The target was a fatty acid-binding protein 9-like protein from Amniota. Its binding site combined a largely nonpolar helix with a neighbouring hairpin, whose turn carried hydrophobic side chains and whose strands offered polar and charged ones.

Target sequence: MVEPFLGTWKLVSSENFEDYMKELGVDTAARSVAGLQKPSITISADGDMVRITTESPLINTEICFKLGEEFDETTADNRKVESIVTLEGGSMIHTQKWLGKETTIKRKIVNGKMVVECTMNHIVSTRIYEKV

Starting minibinder, 86 residues: QIINERDERNYKYRYRRRLFELTVRAIRLVERLREANDGSDDALSDEDFRKFAYRKVSRFLYEEAGDLDPERAFIILEIILEYLKQ

Modelled complex:
Amino acid sequence: MVEPFLGTWKLVSSENFEDYMKELGVDTAARSVAGLQKPSITISADGDMVRITTESPLINTEICFKLGEEFDETTADNRKVESIVTLEGGSMIHTQKWLGKETTIKRKIVNGKMVVECTMNHIVSTRIYEKV
Amino acid sequence: QIINERDERNYKYRYRRRLFELTVRAIRLVERLREANDGSDDALSDEDFRKFAYRKVSRFLYEEAGDLDPERAFIILEIILEYLKQ
């Protein structure tokens, strides 16, 4: 059920995001730029289609998908990945696969905030968003 | 009408990508300047280095992206100023 995720969310805290990006292979200068961004995320749904839009001064991305169906995605750091998004136990789990590698972006609602956990290998970044 | 909305969305995303890439290049310039400054017998103070680096980034933007309007150039410059505070 995607209802709890719908709306516009603004980044209020970020932990280990530089280490996560480094594990993805993002170079130092690009990590510095991305780390300075405080994005807003808008999640909406129309029928069985879900849209997630990220907006900031330097980074804008948009993905549209059906839960459980693989789709092609070009990420903000310019990886071309195969993605799938599923709902499991109240969490929205976005898996990206490319070149034999895998990362997950897990979104869950905790006390009215959206907690986003990004995992690559053994590195976990936690980014917390509040609804606007 | 639908084409106009799609074209605007595509332009907005491409435009943000260009600003991101220019900002990355500006940070690389700053770091090259910092390395040169740290190796100099007459290294600038932190405050003077920030002023020097800001001038160099401003010139870089003028030379590499002179077609940017002032509002967009200021977006990049504000991010560089924030970077220089760290």
């Amino acid at each position: 059920m995607v209802e709890p995720f719908l709306g516009t969310w603004k980044l209020v805290s970020s932990e280990n995001f530089e280490d996560y990006m480094k594990e993805l292979g993002v170079d130092t200068a690009a990590r510095s730029v991305a780390g300075l961004q405080k994005p807003s995320i808008t999640i909406s749904a129309d029928g069985d289609m879900v849209r997630i839009t990220t907006e900031s001064p330097l980074i804008n991305t948009e993905i549209c998908f059906k839960l459980g169906e693989e789709f092609d995605e070009t990420t903000a750091d310019n990886r071309k990945v195969e993605s799938i998004v599923t709902l499991e136990g109240g969490s929205m789990i976005h898996t990206q696969k490319w070149l034999g590698k895998e990362t997950t972006i897990k979104r869950k609602i905790v006390n009215g905030k959206m907690v986003v956990e990004c995992t690559m290998n053994h590195i976990v970044s936690t980014r917390i968003y509040e609804k606007v | 009408q639908i084409i106009n909305e799609r074209d605007e969305r595509n332009y907005k995303y491409r435009y943000r990508r260009r600003l991101f890439e220019l900002t990355v290049r500006a940070i690389r310039l700053v770091e090259r300047l910092r390395e040169a400054n740290d190796g100099s017998d007459d290294a600038l103070s932190d405050e003077d280095f920030r002023k020097f680096a800001y001038r160099k980034v401003s010139r870089f933007l003028y030379e590499e992206a002179g077609d940017l309007d002032p509002e967009r150039a200021f977006i990049i410059l504000e991010i560089i100023l924030e970077y220089l505070k760290q």

All structures and outcomes were computed rather than measured, with each effect on binding inferred from a modelled complex and an assessment of its interface. Every variant was compared with the baseline, the best design up to that point.

## Variant 1: L19K/I79V

L19K/I79V reduced predicted binding. Binder Leu19, in the first helix, and Ile79, in the third, had both rested against target Leu58 in the hairpin turn. Val79 kept that contact, but Lys19 traded it for a hydrogen bond to the backbone of target Pro57, and binder Arg16 also lost touch with Leu58. Poorer burial of this leucine may have outweighed the new bond.

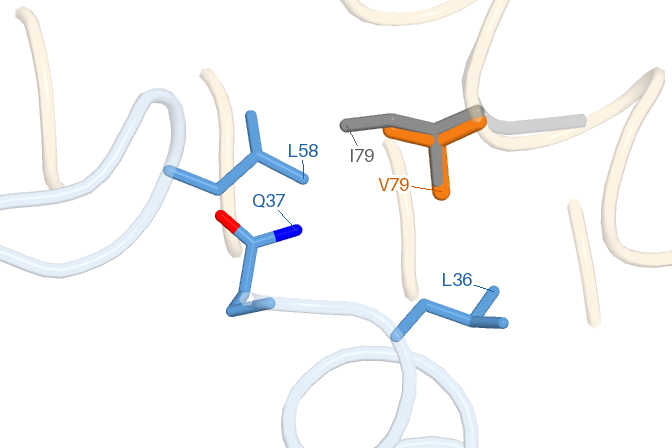
I79V is shown near target Leu36, Gln37 and Leu58, with the old side chain gray, the new one orange and target residues blue. The close-ups each come from a single predicted structure, whose polar contacts are dashed; a bond that most other predictions lack is treated as absent in the text.

## Variant 2: F20V/E82L

With F20V/E82L, predicted binding was far weaker. Binder Phe20 had bridged the target's helix (Ala30, Val33) and hairpin (Leu58, Ile59), while binder Glu82 lay against target Leu36. The variant could not be placed reliably. Valine was probably too short to span the gap, although the swaps were not separated.

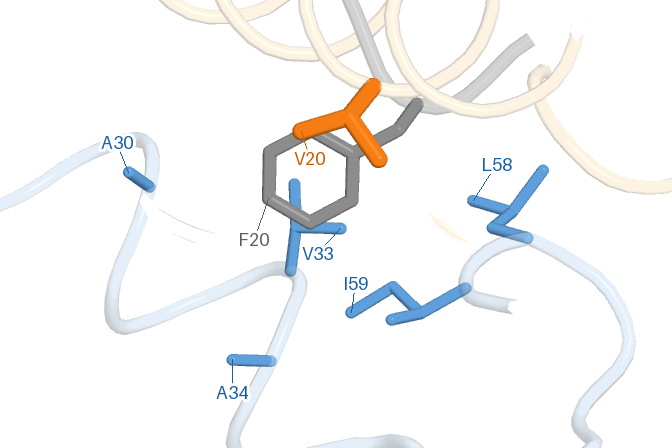
F20V is shown among target Ala30, Val33, Leu58 and Ile59.

## Variant 3: Y13S/E31M

Y13S/E31M improved predicted binding. Binder position 13 only grazed target Asn60 before and after. Farther along the first helix, Glu31 had lacked a steady partner, whereas Met31 settled against target Thr28 and Ala29. The flexible, nonpolar methionine plausibly extended the interface, though neither swap was tested alone. Both entered the baseline.

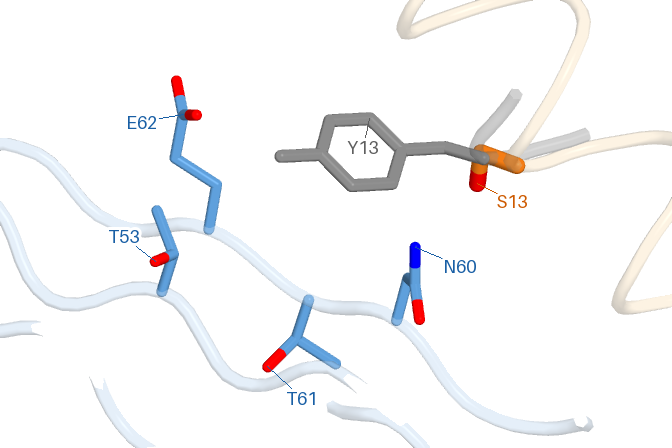
Y13S is shown near target Asn60, Thr61 and Glu62.

## Variant 4: F20Y/V24T

The F20Y/V24T variant was predicted to bind much worse. Binder Tyr20 gained a hydrogen bond to the backbone of target Ala30 but lacked phenylalanine's contact with Leu58. Binder Thr24 still met target Ala29 and Ala30 but lost Val33. Each swap brought a hydroxyl into a nonpolar patch, where shedding water was probably costly.

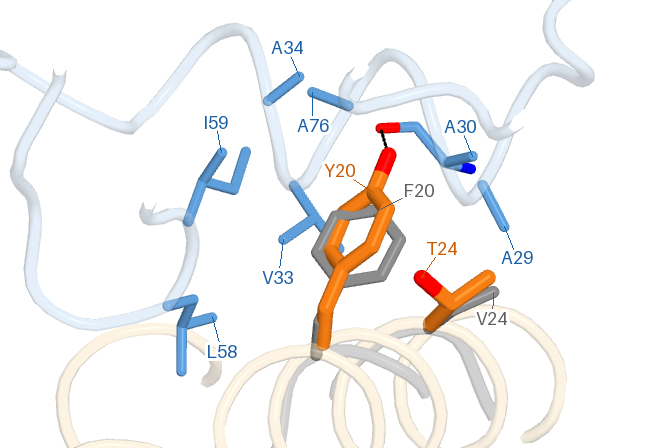
F20Y/V24T is shown with target Ala29, Ala30, Val33, Leu58 and Ile59.

## Variant 5: S13R

S13R left predicted binding essentially unchanged. Binder Ser13 had only brushed target Asn60, and the longer arginine found no lasting partner, so serine stayed.

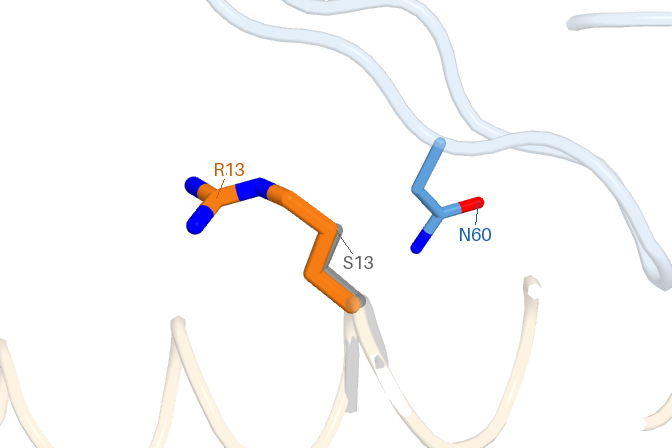
S13R is shown beside target Asn60.

## Variant 6: R28K/Y83N

R28K/Y83N greatly reduced predicted binding. Binder Lys28 preserved arginine's salt bridge to target Asp27 and its contact with Ala29. In the binder's third helix, however, Asn83 lost tyrosine's contact with target Ser32, and elsewhere binder Arg16 lost its hydrogen bond to the target Pro57 backbone. This suggested, without proving, that the large aromatic side chain mattered.

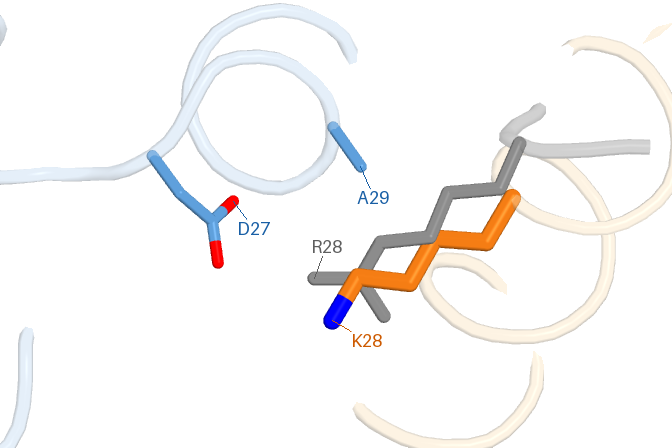
R28K is shown with target Asp27 and Ala29.

## Variant 7: I79Y

After I79Y, the design was predicted to bind more weakly. Binder Ile79 had touched only target Leu58, while tyrosine also reached Leu36, Gln37 and Pro57. The wider contacts did not explain the loss, though the ring may have crowded the turn.

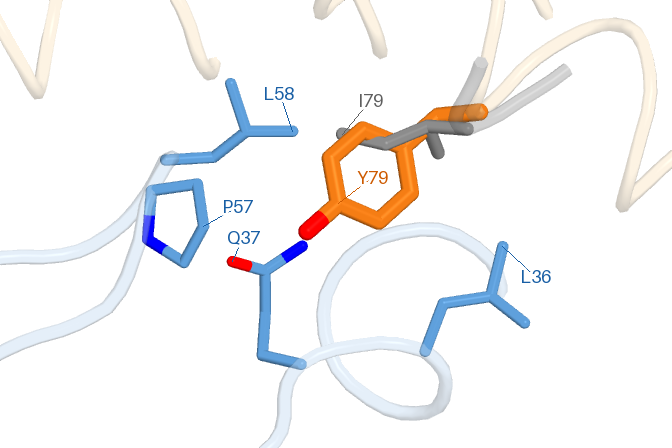
I79Y is shown among target Leu36, Gln37, Pro57 and Leu58.

## Variant 8: V24D

V24D made predicted binding far weaker. Binder Val24 had nestled against Ala29, Ala30 and Val33 on the target helix, and with aspartate no dependable binding arrangement emerged. These nonpolar side chains presumably offered nothing to compensate for burying a charge.

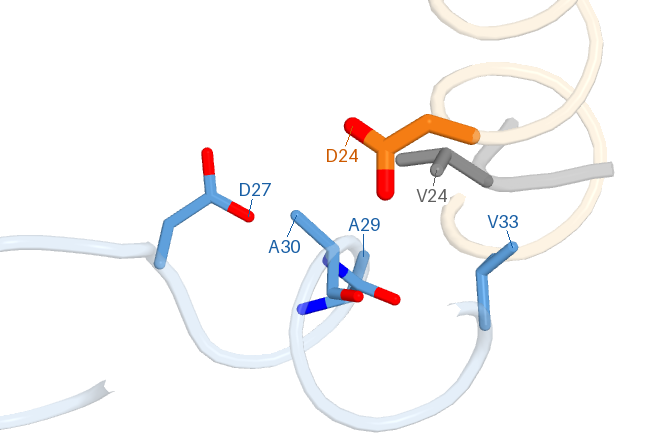
V24D is shown near target Asp27, Ala29, Ala30 and Val33.

## Variant 9: S13D/R16L

Predicted binding was about the same with S13D/R16L. Binder Asp13 made no steady contact. Binder Leu16 still leaned on target Asn60 but gave up arginine's hydrogen bonds to the backbone of target Ser56 and Pro57, suggesting that those bonds were dispensable here. Neither swap was kept.

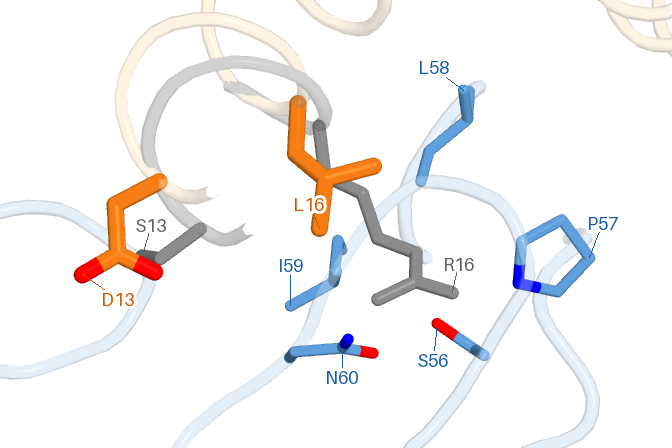
S13D/R16L is shown along target Ser56 to Asn60.

## Variant 10: I27S/R28L

I27S/R28L sharply reduced predicted binding. Binder Ile27 had covered target Ala29 and Ser32, and binder Arg28 had paired with target Asp27. The variant's position on the target became uncertain, possibly because nonpolar packing and a charge pair were removed together.

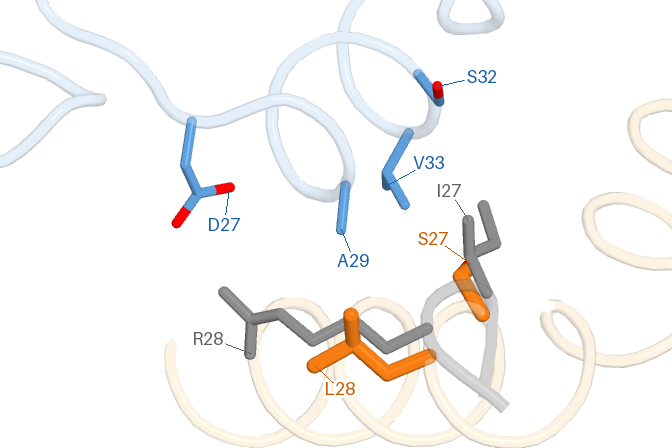
I27S/R28L is shown with target Asp27, Ala29, Ser32 and Val33.

## Variant 11: R9N/T23W

The R9N/T23W variant was predicted to bind far worse. Binder Arg9 had formed a salt bridge with target Glu62, albeit near the like charge of target Arg51. Binder Thr23 had fitted against target Val33 and Leu58. No reliable complex resulted, and the likelier cause was tryptophan's bulk between helix and hairpin.

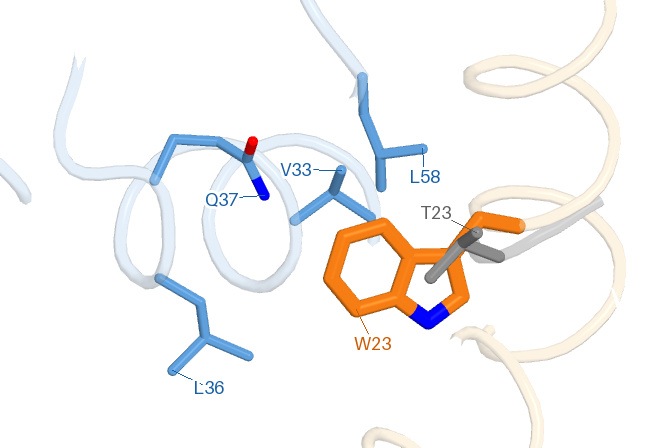
T23W is shown among target Val33, Leu36, Gln37 and Leu58.

## Variant 12: I79T

With I79T, predicted binding was stronger. Binder Thr79 retained the contact with target Leu58, and binder Ile75, one helical turn away, now joined it. A smaller side chain may have let the third helix settle closer. The similarly sized valine had been tried only alongside L19K, which could have masked any benefit. Thr79 was carried forward.

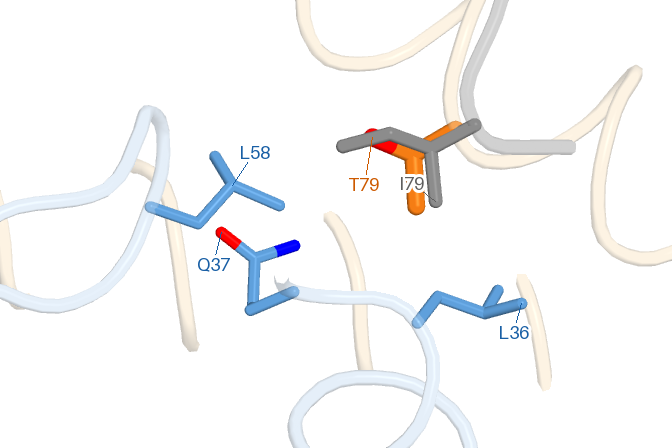
I79T is shown near target Leu36, Gln37 and Leu58.

## Variant 13: R28L/Y83R

R28L/Y83R left predicted binding much weaker. The swaps removed the binder arginine that paired with target Asp27 and the tyrosine that lay on target Ser32, and the modelled placement became unreliable. Either loss could have contributed.

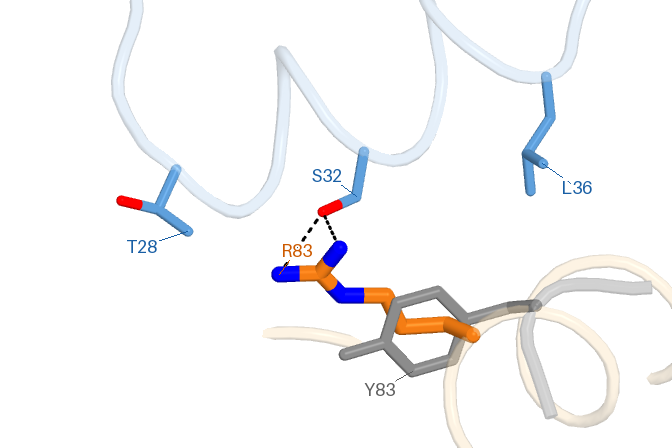
Y83R is shown with target Thr28, Ser32 and Leu36.

## Variant 14: R9S

R9S made little difference to predicted binding. In this baseline, binder Arg9 only skimmed target Glu62, so a serine with no steady contact apparently sacrificed little. Arginine was retained.

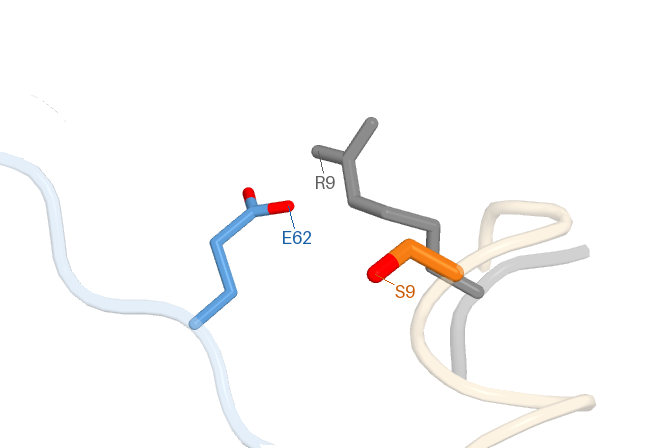
R9S is shown beside target Glu62.

## Variant 15: S13R/R16K

The S13R/R16K variant was predicted to bind more tightly. Where serine had lacked a partner, binder Arg13 lay along target Asn60 and Thr61 and formed a salt bridge with Glu62. Binder Lys16 kept the hydrogen bond to the target Ser56 backbone and exchanged the one to Pro57 for one to Asn60. Binder Leu19 and Ile75 gained contacts with target Leu58 and Pro57, respectively, although binder Arg9 again approached target Arg51.

Since S13R alone had been neutral, the shorter lysine may have made room for Arg13, or the intervening I79T may have helped. Both swaps joined the baseline.

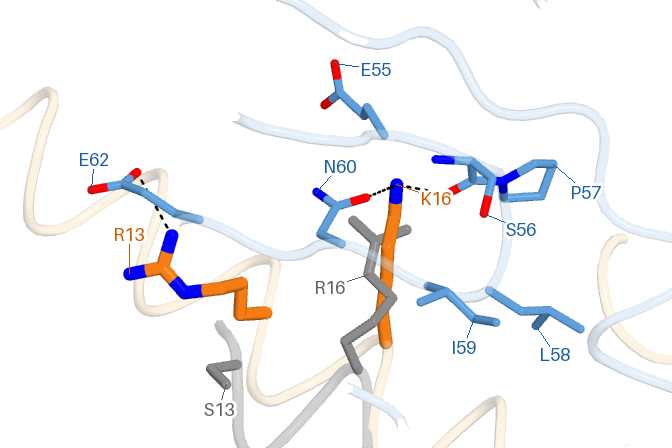
S13R/R16K is shown with target Ser56, Pro57, Leu58, Asn60 and Glu62.

## Variant 16: I27V/R28S

Predicted binding held roughly steady with I27V/R28S. Binder Val27 still touched target Ala29 and met Val33 instead of Ser32. Binder Ser28 lost the salt bridge to target Asp27, while binder Phe20 gained contacts with target Ala34 and Leu58. The bridge thus seemed inessential, perhaps because nonpolar packing compensated. The baseline stood.

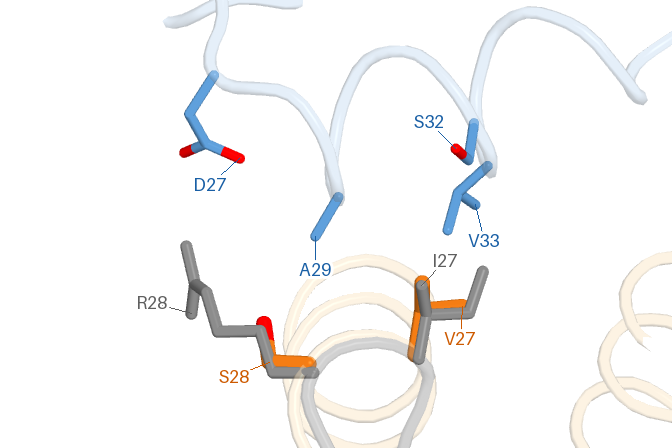
I27V/R28S is shown near target Asp27, Ala29, Ser32 and Val33.

## Variant 17: E63V/I75T

E63V/I75T scarcely altered predicted binding. Position 63, in the binder's second helix, made no steady target contact in either form, and binder Thr75 preserved isoleucine's contacts with target Pro57 and Leu58. Neither swap was adopted.

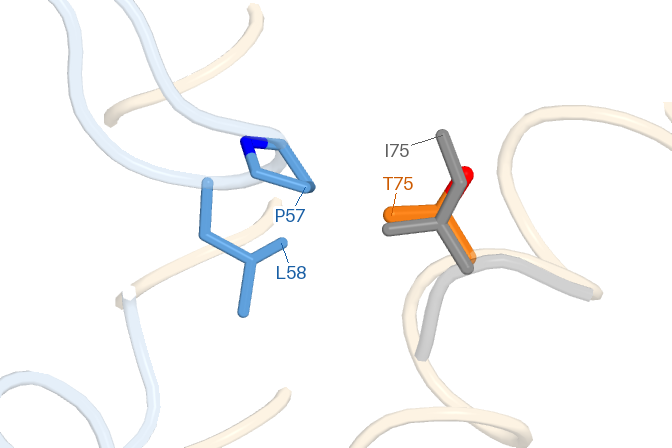
I75T is shown beside target Pro57 and Leu58.

## Variant 18: R9S/I27R

With R9S/I27R, predicted binding was greatly reduced. Binder Arg9 had paired with target Glu62, and binder Ile27 had rested on target Ala29 and Ser32. The variant had no trustworthy placement. Because R9S was tolerated on an earlier baseline, a long, charged arginine against the target helix was the more probable cause.

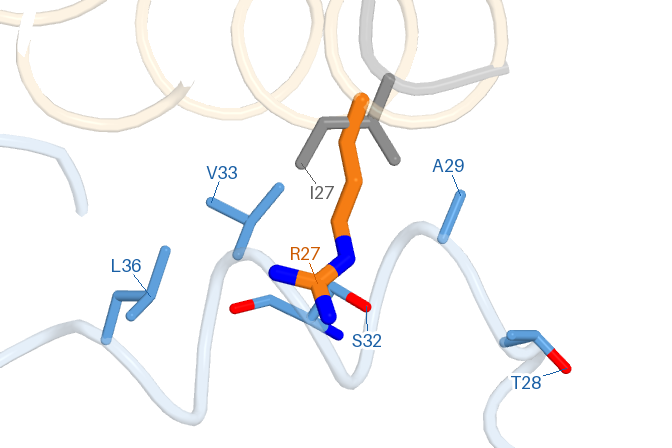
I27R is shown near target Ala29, Ser32 and Val33, with the variant superimposed on the earlier design's pose.

## Variant 19: I76V

I76V left predicted binding about the same. Neither side chain at this position in the binder's third helix engaged the target, and the swap was not kept.

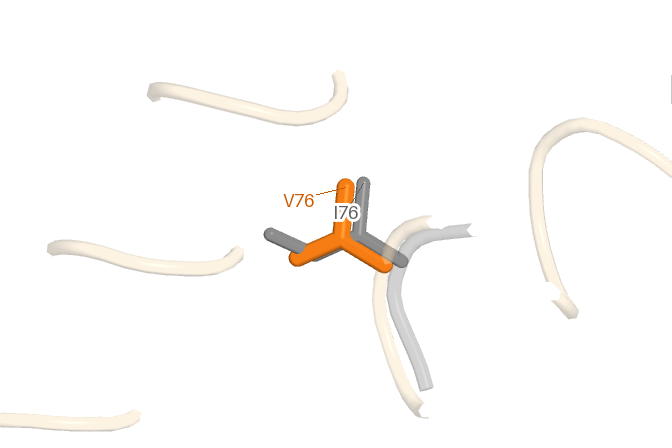
I76V is shown with no target residue close enough to draw.

## The final design

The best design was variant 15, which carried Y13R/R16K/E31M/I79T relative to the start and was predicted to bind far better, with a confidently modelled interface.

Final sequence: QIINERDERNYKRRYKRRLFELTVRAIRLVMRLREANDGSDDALSDEDFRKFAYRKVSRFLYEEAGDLDPERAFIILETILEYLKQ

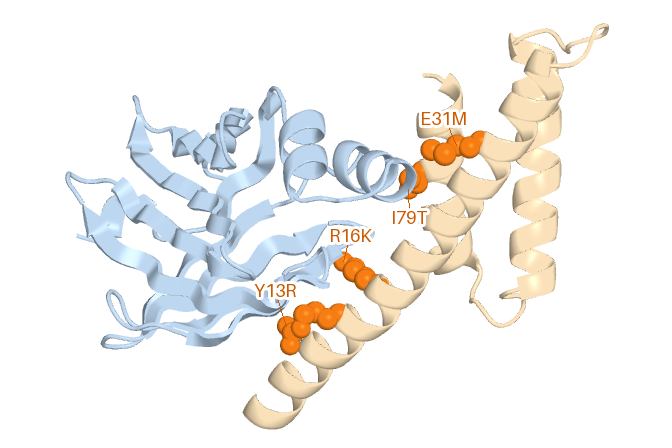
The final complex is shown with the target pale blue, the binder pale orange and the side chains that differ from the start as orange spheres.

The predictions favored a largely nonpolar binder face across target Ala29, Ala30, Val33, Leu58 and Ile59. The binder's first helix supplied it through Leu19, an aromatic Phe20, a compact Thr23, Val24 and a branched isoleucine or valine at 27, with Met31 at the edge. In the third helix, they favored a small threonine at 79 and accepted isoleucine or threonine at 75. Binder Tyr83 appeared worth keeping, although it was replaced only in paired swaps.

Along the target's polar strand, the models preferred binder Arg13 and Lys16 together, facing target Glu62 and Asn60. Binder Arg9 and Arg28 offered salt bridges but could each be spared in some settings. The clearest things to avoid were a negative charge at binder position 24 and a bulky ring at 79. Paired swaps also argued against charge at 19, a smaller or more polar residue at 20, bulk at 23, and polar side chains at 24 or 27.